Biochemist: The target is Polyketide cyclase / dehydrase and lipid transport, from Actinomycetes, possibly just one domain of it.

Target sequence: MSQVSCKLVTNADDTPAVLLPVATERVDPWENSDDEGRFRYFLGTPRGEAATVRLAGFQRADGTLYDLALSVDAQEPLDAAAAEQLIEDLGTALEELRRLSR

Starting minibinder: PNRFYIILNLTIRADSDSGDIVLSIIRYFLNVDSDDDVEVEVEITDEDGDDVTYRITFYFEEED

Predicted complex (target, then binder):
Amino acid sequence: MSQVSCKLVTNADDTPAVLLPVATERVDPWENSDDEGRFRYFLGTPRGEAATVRLAGFQRADGTLYDLALSVDAQEPLDAAAAEQLIEDLGTALEELRRLSR
Amino acid sequence: PNRFYIILNLTIRADSDSGDIVLSIIRYFLNVDSDDDVEVEVEITDEDGDDVTYRITFYFEEED
């Protein structure tokens, strides 16, 4: 690692060589579980304006994904137009989530 | 089978349309795939004057 970067990349010696499934806003350090082996949480970059949609989930060391989710947050009260836009953005994000679940 | 969920944290103005907006979002996801093992949870997490904040969680199960 040649860059001055966040220490969240962490224990490089323990880091599985696995690509993230999407562009991410936050990736937690790898953890260990009796059931899942090595795993990590990821939170994707936002989509939308008034209400933002993020894909999230967990990734195993072999690259397979589990507990995929969409998380939606709005900073301001939604009116009907913003709600219609949110429904559209959710549809797009849901299609992406379904592709990743295959 | 693959499972996923959608979590919405939404603030909606409590005018005459706020209930209709929430219902529209719920109905959209109940109909998004006619296959439809969809479970829905709705919780009000905050109220501030005319604004109501909902946490709405959809649980989906899909077949390959």

Structural biologist: Every structure and binding outcome we discuss is computed, not measured.

Biochemist: What does I21L do in the binder's first helix?

Structural biologist: The starting design, our template, has no reliable placement on the target, so I21 has no assignable partners. Predicted affinity is about unchanged. The leucine isomer leaves the placement uncertain, and the template stays.

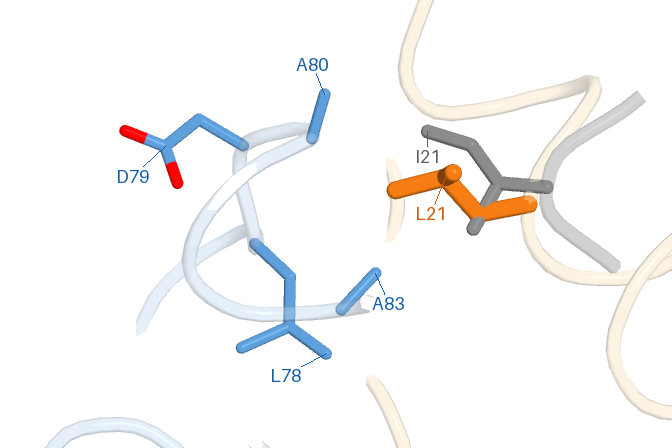
I21L near target L78, D79, A80 and A83, with the old side chain gray, the new one orange and target residues blue. These views use one predicted model apiece and draw its polar contacts as dashes; the text follows the consensus of the predictions, so the two can differ.

Biochemist: How about F4E and I12M in the first strand, with I21Y?

Structural biologist: None of the old residues has known contacts. This variant comes out behind in the prediction, still without a definite binding mode. Trading an aromatic ring for a charge is drastic, but I can't single it out.

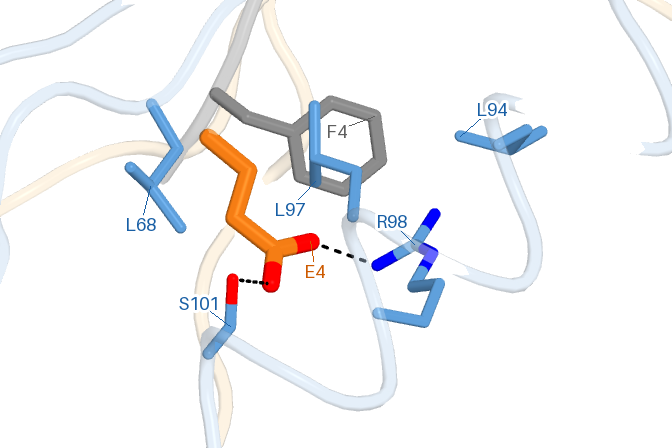
F4E with target L68, L94, L97, R98 and S101.

Biochemist: And F4L alone?

Structural biologist: Again, F4's partners are unknown. The replacement is expected to reduce affinity. No contacts explain this, but leucine is also hydrophobic, so the ring's size or shape may matter.

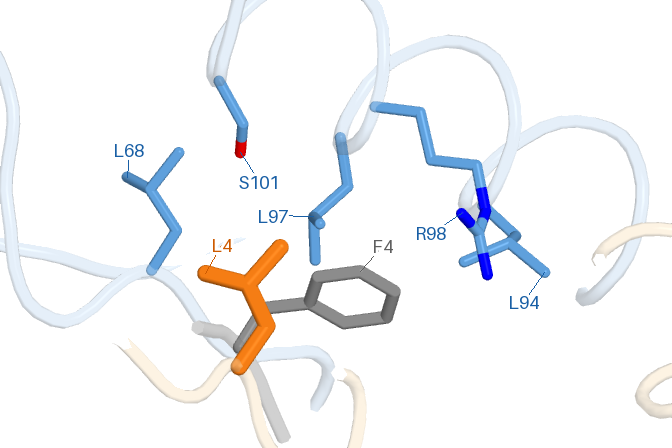
F4L with target L68, L94, L97, R98 and S101.

Biochemist: What about R13A in the first strand, with D51N and E62D in the third?

Structural biologist: These three charged residues have no established partners. The variant comes out level in the prediction. Removing two charges and shortening an acid leaves the docking unresolved, and the template stands.

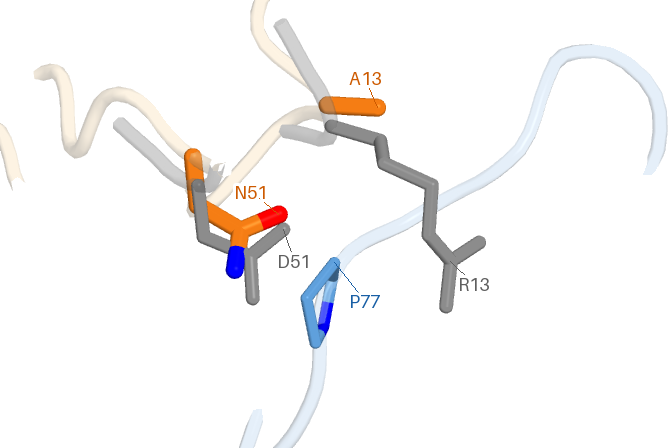
R13A and D51N with target P77.

Biochemist: Suppose we add positive charge with I7R, L8R and E62K?

Structural biologist: I can't assign contacts to the two strand hydrophobes or the glutamate. Affinity is expected to fall, and the placement remains doubtful. Arginines could disturb the strand's hydrophobic packing, though that is only an inference.

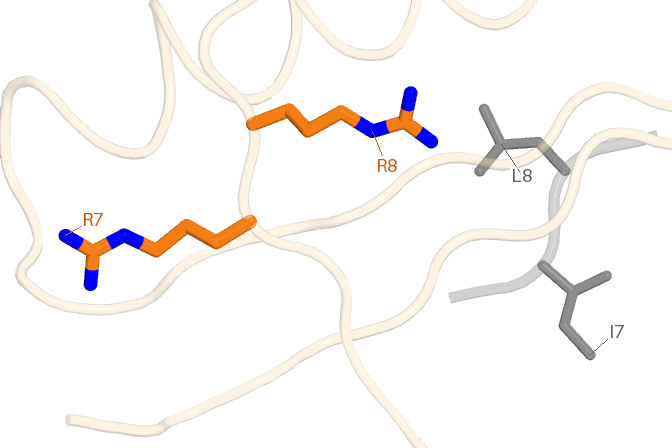
L8R and I7R, with the old binder laid onto the new pose and no target residue close enough to draw.

Biochemist: What happens with F4D and L8V?

Structural biologist: Neither original side chain has a defined partner. The pair falls behind the template in the prediction, with no dependable interface. Both replacements remove hydrophobic bulk, and every variant so far that replaces F4 has lost ground.

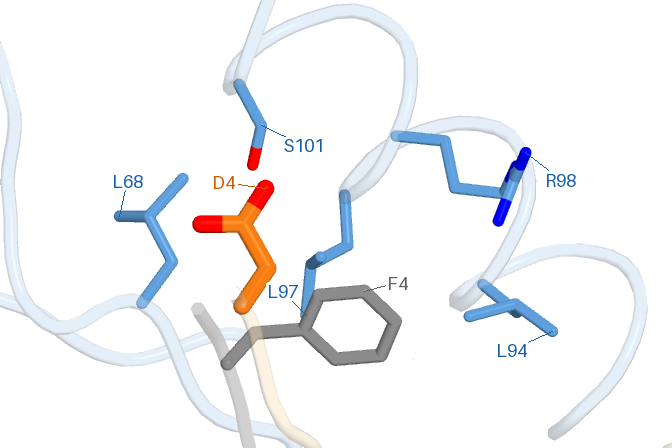
F4D with target L68, L94, L97, R98 and S101.

Biochemist: And L8M, L10Y and E62Q?

Structural biologist: What the two first-strand leucines and E62 touch is unresolved. Together, the replacements are expected to reduce affinity. Methionine is more flexible and tyrosine bulkier than leucine, but no trustworthy contacts show whether that matters.

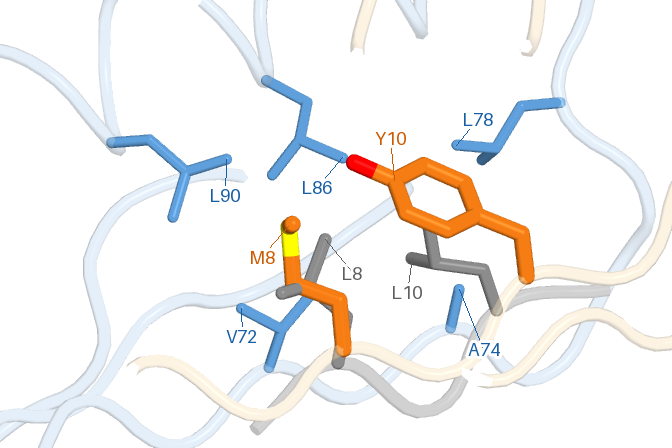
L10Y and L8M with target V72, A74, L78, L86 and L90.

Biochemist: How does L10V fare by itself?

Structural biologist: L10 still has no assigned partner. The prediction is essentially a tie, so we keep leucine. A smaller, strand-friendly hydrophobe seems tolerated, although it doesn't settle the binder's position.

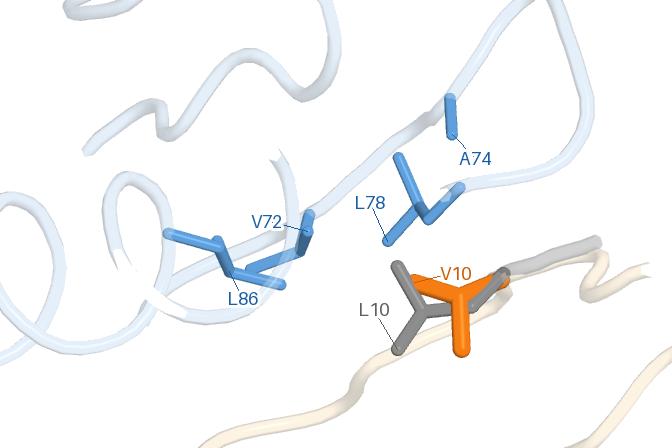
L10V with target V72, A74, L78 and L86.

Biochemist: Take Y5A and L10Q in that strand, plus I25Y in the helix.

Structural biologist: Their original contacts are likewise unknown. This combination comes out behind in the prediction and docks no more convincingly. Losing a ring, making position 10 polar or enlarging position 25 could each contribute.

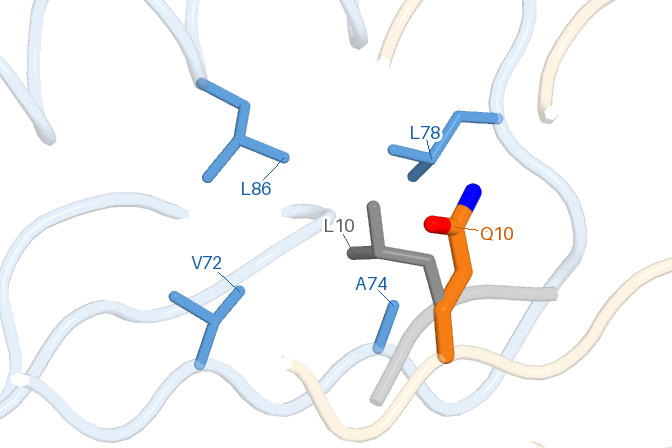
L10Q with target V72, A74, L78 and L86.

Biochemist: What of I6M, N9E and T11M, all in the first strand?

Structural biologist: I can't name partners for I6, N9 or T11. Reduced affinity is expected, and the complex stays ill-defined. Two beta-branched residues, which generally favor strands, are lost and a charge is added, so the cause is ambiguous.

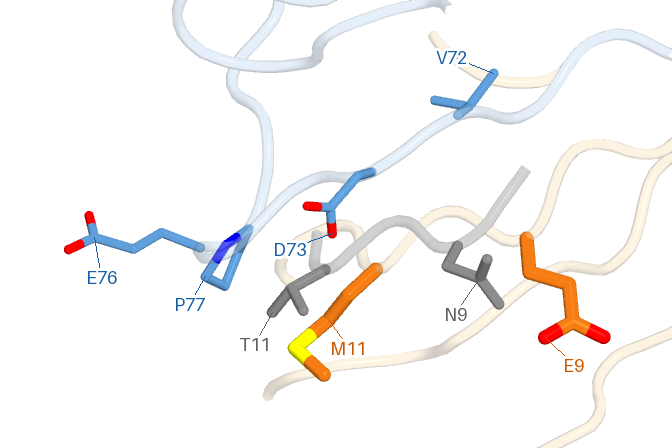
T11M and N9E with target V72, D73, E76 and P77.

Biochemist: And T11I alone?

Structural biologist: The threonine has no discernible partner. Replacing it is expected to enhance affinity greatly, and this variant becomes the template. The binder now has a defined position: I11 rests against target E76 and P77, and its backbone hydrogen-bonds to that of target L78. Isoleucine keeps threonine's branching but exchanges the hydroxyl for a larger nonpolar group. That probably suits the proline ring and helps hold the strand in register.

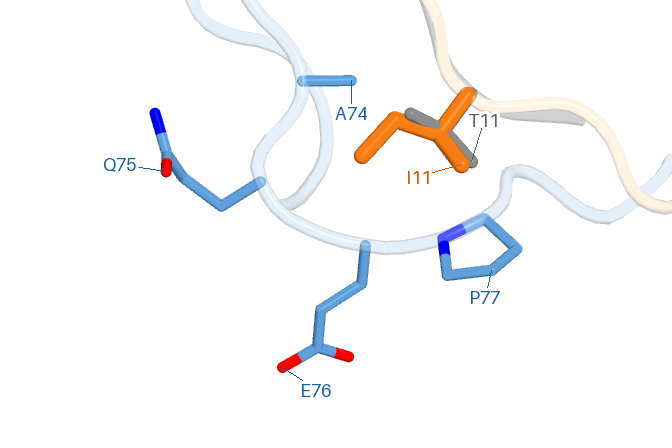
T11I with target A74, Q75, E76 and P77.

Biochemist: From there, what do I11V, D33T and E62Q do?

Structural biologist: I11 has the contacts just described, D33 in a binder loop forms a salt bridge with target R98, and E62 has no lasting partner. The variant lands far behind in the prediction. V11 keeps the backbone bond and touches target Q75, E76 and P77, but T33 only grazes target L94 and R98. Q62 stays unengaged, and binder I21 loses target A80. The smaller side chain at 11 or the missing salt bridge could be responsible.

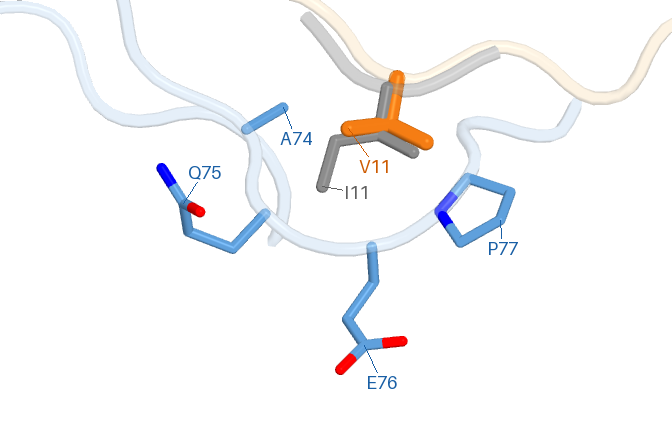
I11V with target A74, Q75, E76 and P77.

Biochemist: What about N9E with I21Y?

Structural biologist: Binder N9 makes backbone hydrogen bonds with target V72 and A74, and also hydrogen-bonds to target D73. Binder I21 lies against target D79, A80 and A83. Affinity is expected to drop. E9 retains the backbone pairing but puts a negative charge beside D73, while Y21 reaches only A80. Repulsion and a poorer helix fit are both plausible reasons.

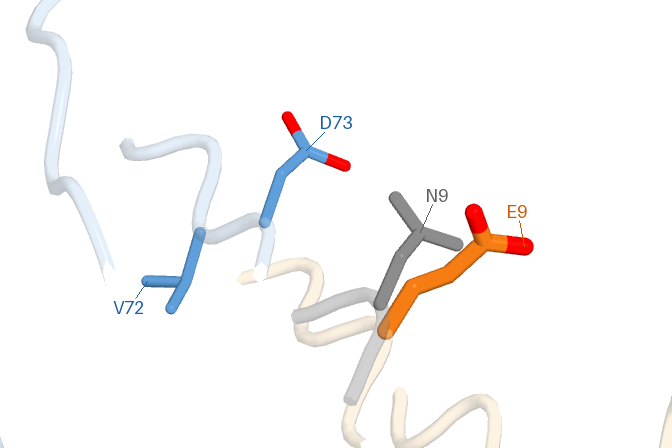
N9E with target V72 and D73.

Biochemist: And I6L, I11A and E62W?

Structural biologist: In the template, I6 contacts target L70, I11 sits against target E76 and P77, and E62 is free. A large reduction in affinity is expected, and the binder loses its defined placement. Alanine removes most of the side chain that established it, making I11A my suspect, though the other replacements may contribute.

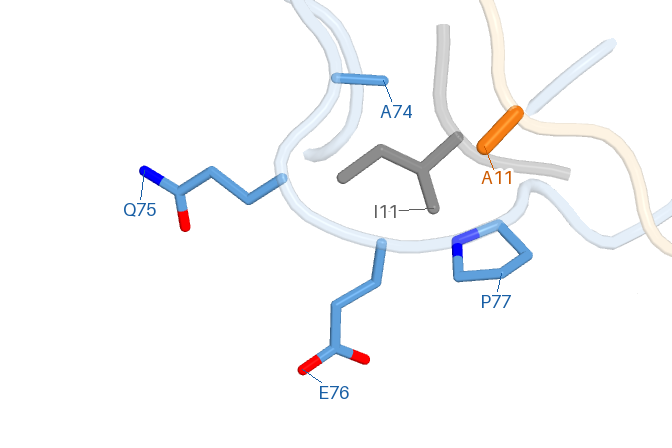
I11A with target A74, Q75, E76 and P77.

Biochemist: How about P1S at the binder's tip and F29L in its helix?

Structural biologist: P1 makes no persistent contact, while F29 leans on target L90 and L94. This pair comes out far ahead in the prediction and becomes the template. S1 remains unengaged, and L29 touches only L90. Binder V32, however, now meets target L94, and its backbone hydrogen-bonds to target R98. The smaller leucine may let the helix settle more snugly, but its effect can't be separated from that of P1S.

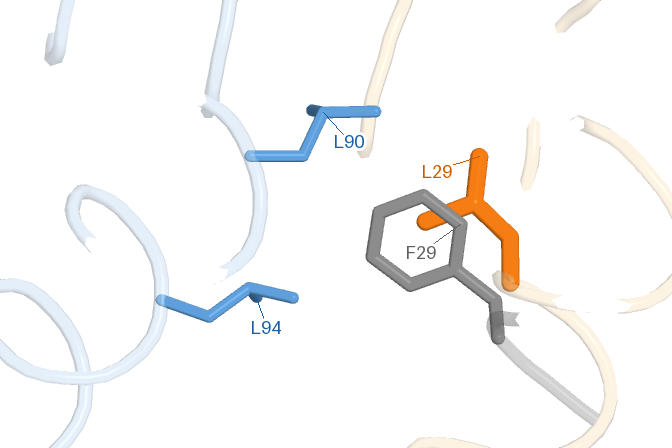
F29L with target L90 and L94.

Biochemist: What do I12V, D33L and D51L do on that template?

Structural biologist: Here neither I12 nor D33 holds a steady contact, so the earlier salt bridge is already absent, and D51 merely brushes target P77. The variant is expected to enhance affinity, and all three replacements are kept. V12 stays off the interface, L33 covers target L94, and L51 presses against P77. Binder F4 shifts from target L94 to S101, and binder E62 gains a salt bridge with target R98. Binder I11 lets go of target E76, and V32 of L94. Leucines probably suit these nonpolar surfaces better than aspartates, though no single replacement can claim the gain.

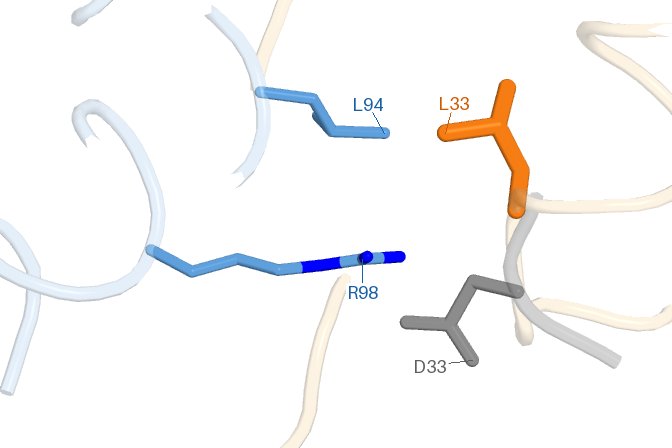
D33L with target L94 and R98.

Biochemist: Which design is best overall?

Structural biologist: That last one, carrying P1S, T11I, I12V, F29L, D33L and D51L. It comes out far ahead of the start in the prediction, with a confidently modelled interface.

Final sequence: SNRFYIILNLIVRADSDSGDIVLSIIRYLLNVLSDDDVEVEVEITDEDGDLVTYRITFYFEEED

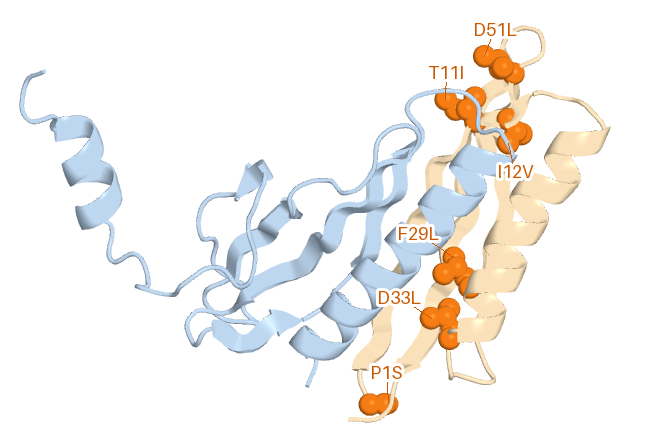
The final complex, with the target pale blue, the binder pale orange and side chains that differ from the start as orange spheres.

Biochemist: So what does this target want from a binder?

Structural biologist: The predictions favor a strand that pairs with the target's own, through backbone bonds from binder Y5, I7, N9 and I11 to target L70, V72, A74 and L78. The best-supported choice is isoleucine at 11, against target A74 and P77. Along that strand, they favor phenylalanine at 4 against target L68, L97 and S101, hydrophobes at 6, 8 and 10 against target L70, V72 and L78, and a neutral hydrogen-bonding residue at 9 beside target D73.

Alongside, binder I21, I25, Y28 and L29 cover the target surface from L78 to L90. Leucines at 33 and 51 suit target L94 and P77, and glutamate at 62 complements target R98.

The predictions argue against replacing F4 or returning to threonine at 11. More tentatively, since these changes came with others, avoid shrinking position 11, putting an acid at 9, placing arginines at 7 and 8, or crowding position 21 with tyrosine.